# Shaping a nanobody against a DUF433 domain-containing protein

The target is a DUF433 domain-containing protein from a Chloroflexota bacterium: MLVFEKEQVPLHYDKYGAVRVIGSRVTLDTIVSFFEQGESPEEIVDGFPTLRRADVYAIVSYYLKNKTAVRAYLREREKRAKTLRKKVETRSNTRDLKKRLLARQTAK

The starting binder is a nanobody: QVQLQESGGGLVQAGGSLRLSCAVSGITFSILSMYWYRQAPGKQRELVAIIRDDGSTAYADSAKGRFTISRDNTKNTVYLQMDNLKPEDTAVYYCNAKSSKYRYWGQGTQVTVSS

The two are predicted to dock like this:
Amino acid sequence: MLVFEKEQVPLHYDKYGAVRVIGSRVTLDTIVSFFEQGESPEEIVDGFPTLRRADVYAIVSYYLKNKTAVRAYLREREKRAKTLRKKVETRSNTRDLKKRLLARQTAK
Amino acid sequence: QVQLQESGGGLVQAGGSLRLSCAVSGITFSILSMYWYRQAPGKQRELVAIIRDDGSTAYADSAKGRFTISRDNTKNTVYLQMDNLKPEDTAVYYCNAKSSKYRYWGQGTQVTVSS
């Protein structure tokens, strides 16, 4: 006899507030980012060896059903990441300026 | 025959930078999605970054904020700029291309980051 119960999404908050896949270090951010770039759940599974196929499909399904909440979560993550990058960039002014000048000369 | 040739690997100290290149021949480059993968000793291959034909990108958690993928369609080349390198970035880095029908792999270039 088949039983139809609600399955828990295989996600958890780490101690720093990032949402990660249970059993892996891969973040929800990464899965959603690759999915939004057109990678299928199968392609995402193939790209991250610590991920289980069923988990990736469950997470993509969760994202598709909860886009507003997930997008809000991702926006807050990006805002925090921007703030942290600015603090790091201002700590070593001379070395950072030289590094940025070299990066601009080699980047295209 | 389609060929992908990586270059730019080598030995670098932690905190240093490397720029990998992958030259593509034998196929129309401008329509390809291009990928960088890596495989550390004793580990399975993992995805690092993607750049689509329209220039849009995505990065694995380990690469975000440190690595930059880019492409030059006039030179049929994809690049991976790797900054603030760490010993755990030590791996063979593989270029990969996806067309509508096939995936193509390069031979890999070794990156070794010493502490």

The site combines helical target residues, including F34, Q37 and E43, with loop residues such as T27, E39, F48 and P49. It offers a hydrophobic patch, a glutamine that can donate and accept hydrogen bonds, and acidic side chains. The nanobody meets it with its framework and all three complementarity-determining regions (CDRs).

All structures and all shifts in binding described here are computed, and none has been checked by experiment. Numbering runs sequentially along each chain and follows no antibody scheme. Each variant is built on the current lead, initially the starting design, and compared with it.

## 1. R52V and Y59I

In CDR2, R52 rests against target Q37 and hydrogen bonds to its backbone, while Y59 grazes target T30 and F34. What happens when both become branched and hydrophobic?

Prediction: The variant ranks lower, with no reliable placement on the target. Valine's side chain cannot hydrogen bond, which may matter, but Y59I could share the blame.

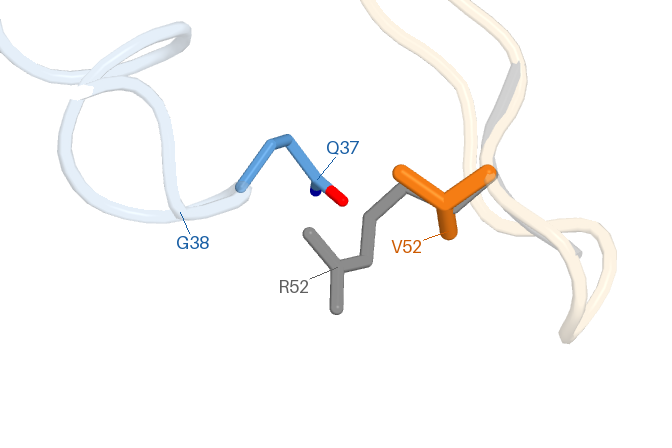
R52V overlaid on the lead's pose near target Q37 and G38, with the old side chain gray, the new one orange and target residues blue. In every panel, a dashed line is a polar contact in that particular model; the text goes by what most predictions agree on, which may be fewer bonds.

## 2. T57I and K101S

T57 in CDR2 only brushes target Q37, and K101 in CDR3 has no lasting contact. Does it matter if one turns hydrophobic and the other loses its charge?

Prediction: The pair is computed to be about neutral and is not kept. I57 and S101 remain just as peripheral, probably explaining the indifference.

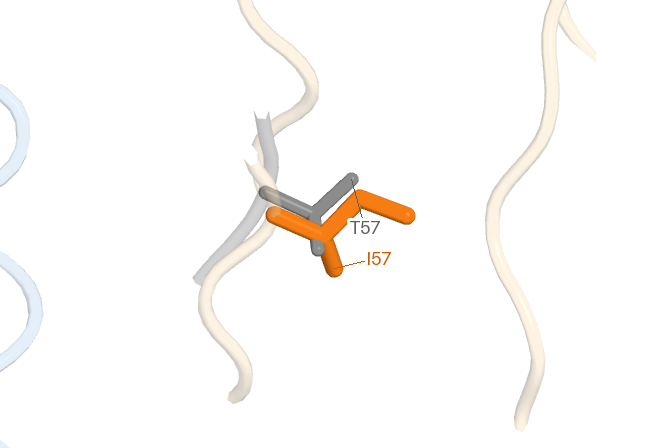
T57I, with no target residue near enough to draw.

## 3. I50Y and T57M

I50 in CDR2 lies against target F34 and E39, with T57 at the margin of Q37. How do larger side chains fare here?

Prediction: This variant is far less likely to bind, by the model, and finds no convincing pose. Tyrosine may crowd F34, although its effect cannot be separated from methionine's.

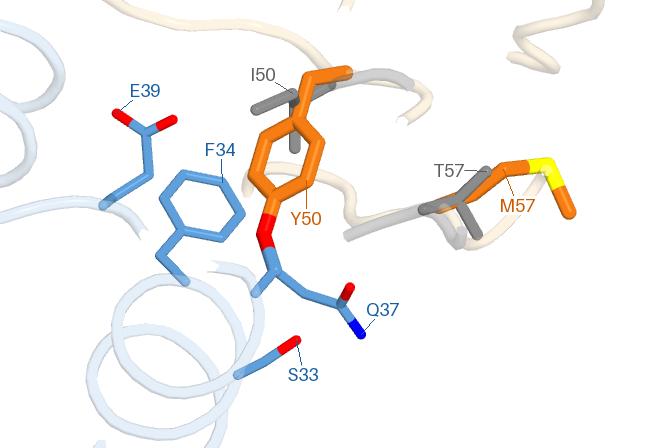
I50Y and T57M with target S33, F34, Q37 and E39.

## 4. R103Y

R103 in CDR3 forms a salt bridge with target E43. Can tyrosine, a neutral hydrogen-bond donor, do that job?

Prediction: The mutation is computed to be strongly unfavorable, and the binding geometry becomes uncertain. A hydroxyl on a rigid ring is probably a poor substitute for a flexible positive charge beside glutamate.

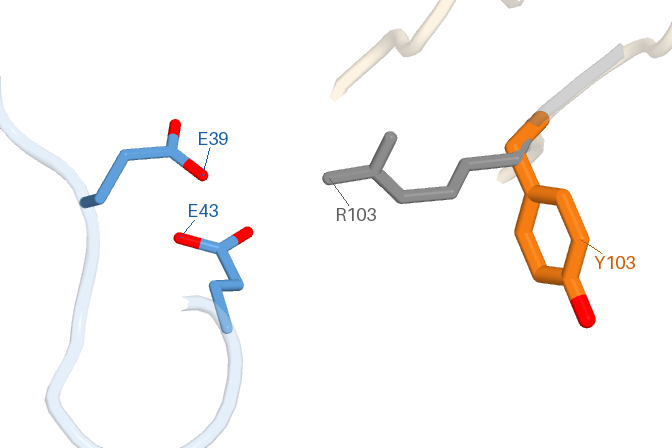
R103Y overlaid on the lead's pose near target E39 and E43.

## 5. K98H

K98, also in CDR3, pairs with the same target E43. What follows if it becomes histidine?

Prediction: The variant ranks far lower and cannot be placed with confidence. Histidine is shorter than lysine and mostly uncharged at neutral pH, so it likely cannot maintain the salt bridge.

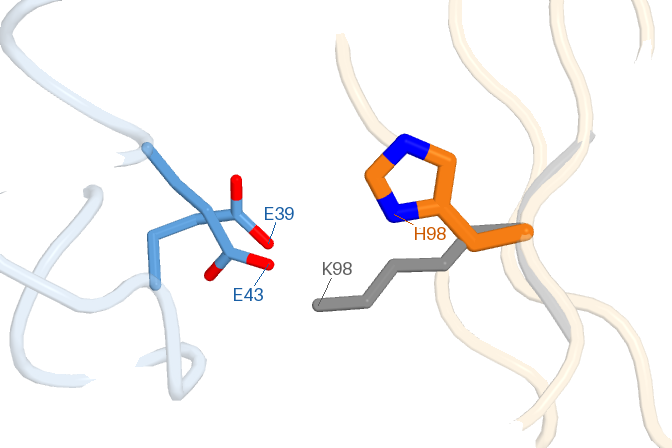
K98H superimposed on the lead's pose beside target E39 and E43.

## 6. A58V

A58 in CDR2 nestles against target S33 and F34. What does the extra hydrophobic bulk of valine bring?

Prediction: By the model, binding becomes far less likely. No dependable complex emerges, suggesting that alanine already fills the space against the target helix.

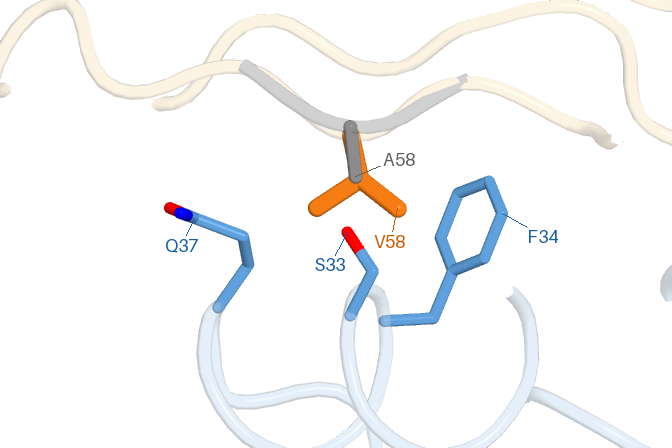
A58V overlaid on the lead's pose with target S33, F34 and Q37.

## 7. R103N

The current lead still has its bridge from R103 to target E43. Would a small amide suit this position?

Prediction: Asparagine ranks lower, again without a trustworthy pose. With two very different neutral replacements falling short, arginine's charge, and perhaps its reach, appears to matter.

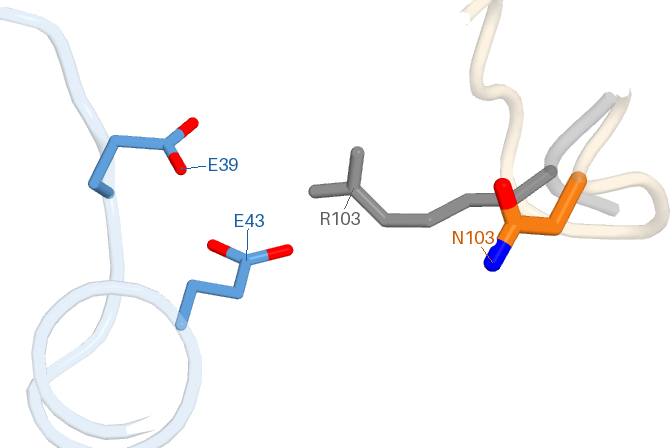
R103N superimposed on the lead's pose near target E39 and E43.

## 8. R52S and T57N

Binder R52 leans on target Q37 and bonds to its backbone, while T57 skims the same residue. What if both positions carry compact, neutral polar groups?

Prediction: The variant ranks far higher and becomes the current lead. S52 hydrogen bonds to the Q37 side chain, binder I50 gains packing against Q37, and N57 stays marginal. Removing the long arginine may let CDR2 settle around Q37, but neither mutation is tested alone.

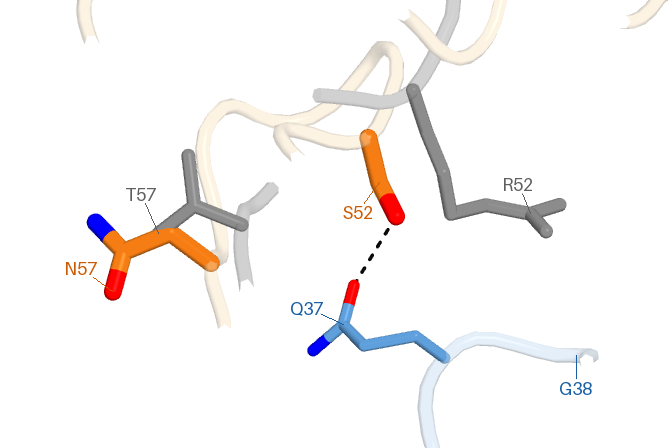
R52S and T57N with target Q37 and G38.

## 9. I50P

Binder I50 now presses against target F34 and Q37. Can proline, also nonpolar, take its place?

Prediction: The change is computed to be highly unfavorable, leaving no well-defined complex. Proline lacks a backbone NH and restricts the chain, so it may distort the strand as well as reduce packing.

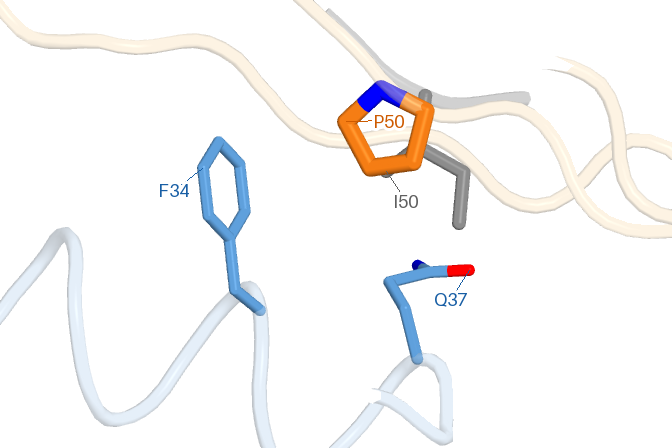
I50P beside target F34 and Q37.

## 10. I50V and S56N

I50 contacts target F34 and Q37, and its CDR2 neighbor S56 hydrogen bonds to Q37. What comes of trimming the first and lengthening the second?

Prediction: The variant ranks about level, so the current lead stays. V50 preserves the packing, while N56 only grazes Q37. Valine's similar branched shape seems sufficient, and the S56 bond may be dispensable.

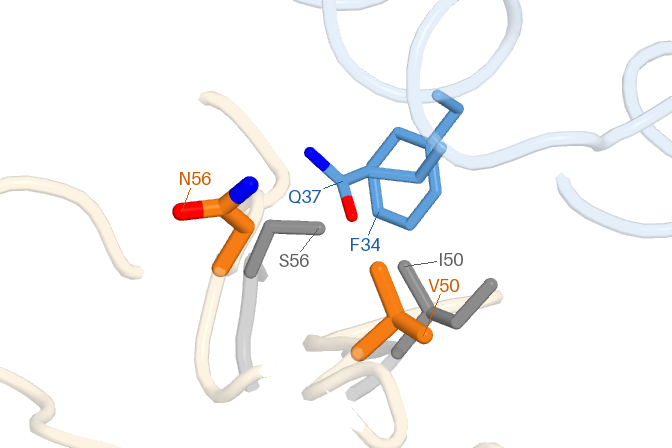
I50V and S56N with target F34 and Q37.

## 11. S33K

The binder's own S33, in CDR1, makes no consistent contact with the target. What does a long, positive side chain do there?

Prediction: This variant is more likely to bind, by the model, and becomes the current lead. K33 forms a salt bridge with target E39 and hydrogen bonds to the Q37 backbone. Binder S52 loses its bond to Q37, and K98 loses a bridge it had to E39, but the contacts within the new lysine's reach apparently outweigh those losses.

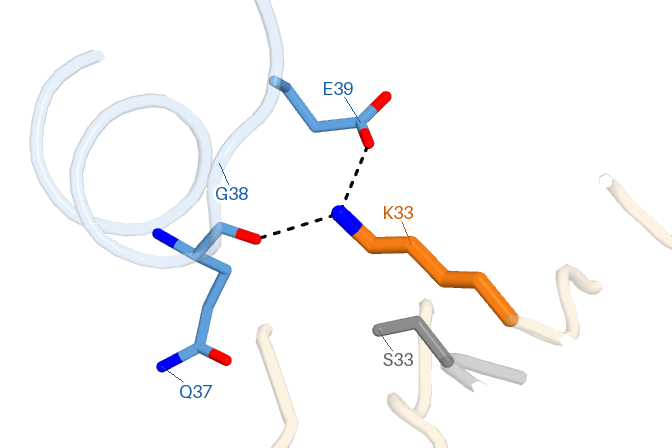
S33K with target Q37, G38 and E39.

## 12. Y35W and Y59F

Y35 in CDR1 lies against target E39 and hydrogen bonds to it, while Y59 lightly touches target T30, S33 and F34. How do other aromatics compare?

Prediction: The pair ranks far lower. Yet W35 retains both kinds of contact with E39, and F59 still brushes T30 and F34. The contacts do not explain the drop, and neither mutation can be singled out.

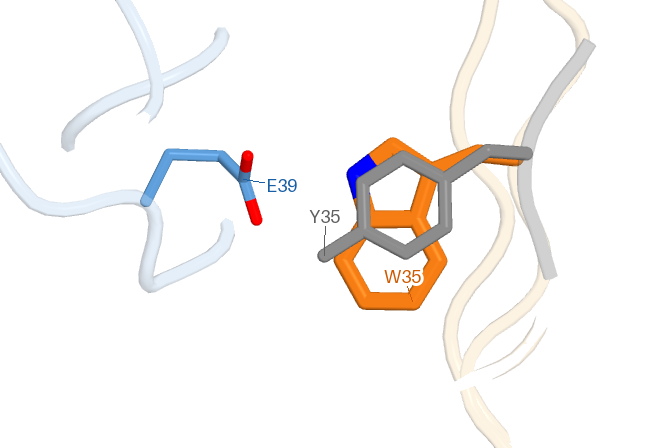
Y35W beside target E39.

## 13. Y35N

Binder Y35 offers target E39 both packing and a hydrogen bond. What if a smaller polar residue replaces it?

Prediction: The mutation is computed to be unfavorable. N35 has no persistent contact, although binder S52 regains its bond to target Q37. Asparagine is probably too short to engage E39.

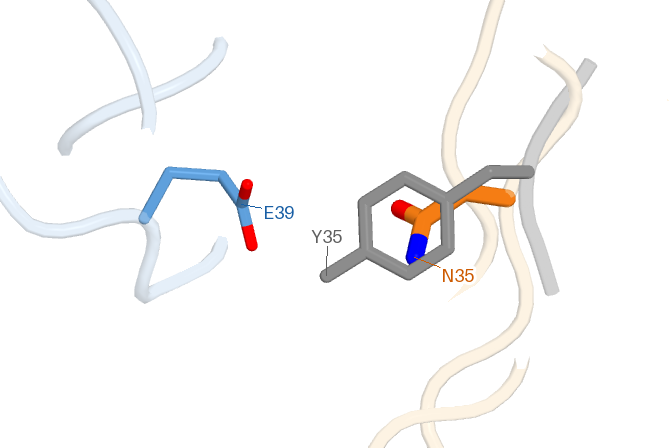
Y35N beside target E39.

## 14. S52N

In the current lead, S52 makes only glancing contact with target Q37. How does the somewhat longer asparagine fare?

Prediction: The mutation is computed to be favorable, and this variant becomes the current lead. N52 hydrogen bonds to both the backbone and side chain of Q37, while binder I50 stops packing against that residue. The amide seems to supply reach that serine lacks without arginine's bulk.

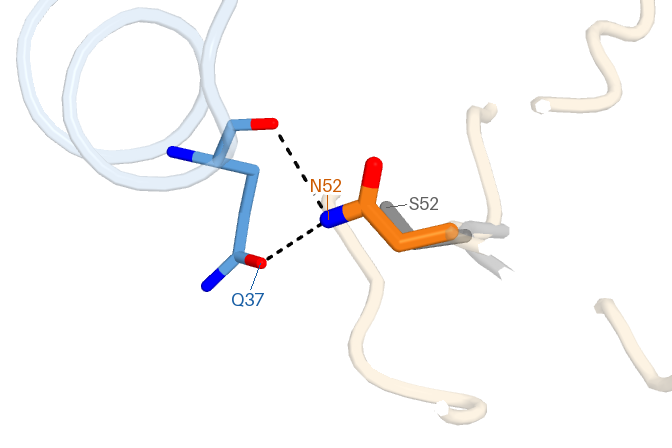
S52N beside target Q37.

## 15. I50R and N52H

Binder I50 sits against target F34 and E39, and N52 bonds to Q37. What happens with arginine near that glutamate and histidine near the glutamine?

Prediction: The model makes binding far less likely and yields no credible arrangement. Arginine may force charge and bulk against F34, histidine may disrupt the Q37 bonds, or both.

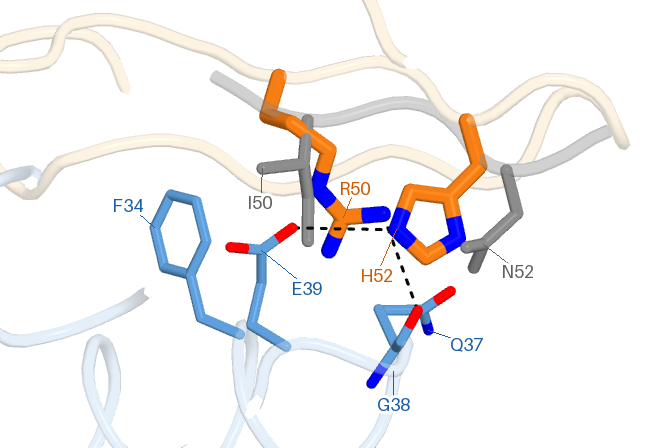
I50R and N52H with target F34, Q37, G38 and E39.

## 16. S56N

Binder S56 still hydrogen bonds to target Q37. What does asparagine do here without an accompanying mutation?

Prediction: The variant is about as likely to bind, by the model, and is not carried forward. N56 keeps only a faint contact with Q37, suggesting that the serine's bond contributes little.

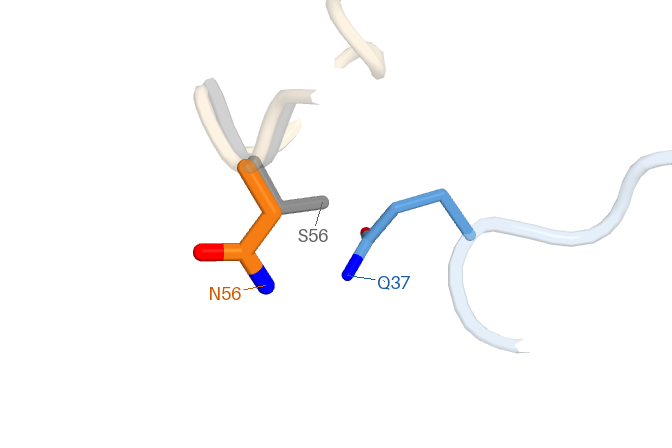
S56N beside target Q37.

## 17. Y35V and I50F

Binder Y35 packs and bonds with target E39, while I50 meets F34 and E39. What if position 35 gives up its ring and position 50 gains one?

Prediction: The variant ranks far lower. V35 falls out of contact, while F50 touches target F34, Q37 and E39. New salt bridges join binder K33 to target E43 and binder R103 to target D46. However, K33 loses its bond to the Q37 backbone, and framework E46 and L47 lose their packing against target P49 and F48, respectively. The mutations together may shift the nanobody into a poorer fit.

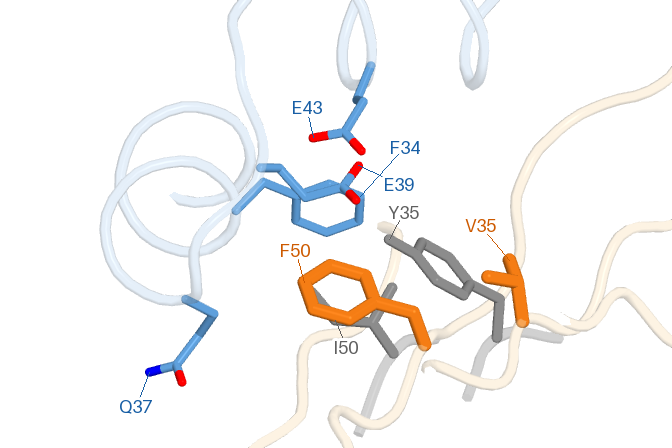
Y35V and I50F with target F34, Q37, E39 and E43.

## What this target wants from a binder

The best design is variant 14, which carries S33K, R52N and T57N relative to the start and ranks far higher than it: QVQLQESGGGLVQAGGSLRLSCAVSGITFSILKMYWYRQAPGKQRELVAIINDDGSNAYADSAKGRFTISRDNTKNTVYLQMDNLKPEDTAVYYCNAKSSKYRYWGQGTQVTVSS

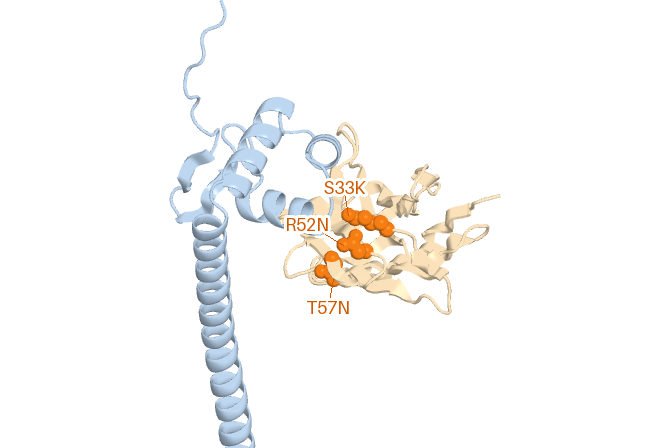
The final complex, with the target pale blue, the binder pale orange and side chains that differ from the start as orange spheres.

The final interface is predicted with confidence. Opposite the target's glutamates, the predictions favor long, positive side chains: K33 for E39, and K98 and R103 for E43. They also favor tyrosine at binder position 35, where it both packs and hydrogen bonds with E39. At position 52 they favor a compact polar residue, especially an asparagine that engages the backbone and side chain of target Q37.

Against target F34, modest nonpolar residues are preferred: isoleucine or valine at position 50 and alanine at 58. The framework, whose contacts go untested by mutation, completes the modelled interface. L47 and A60 meet target F48, Q44 and E46 meet P49, and D61 and K64 hydrogen bond to T30. Binder positions 56, 57 and 101 appear more tolerant.

The predictions argue against removing the charge at 98 or 103, shortening Y35, enlarging A58 or placing proline at 50. Large residues at 50 also look unfavorable, though they appear only alongside other mutations.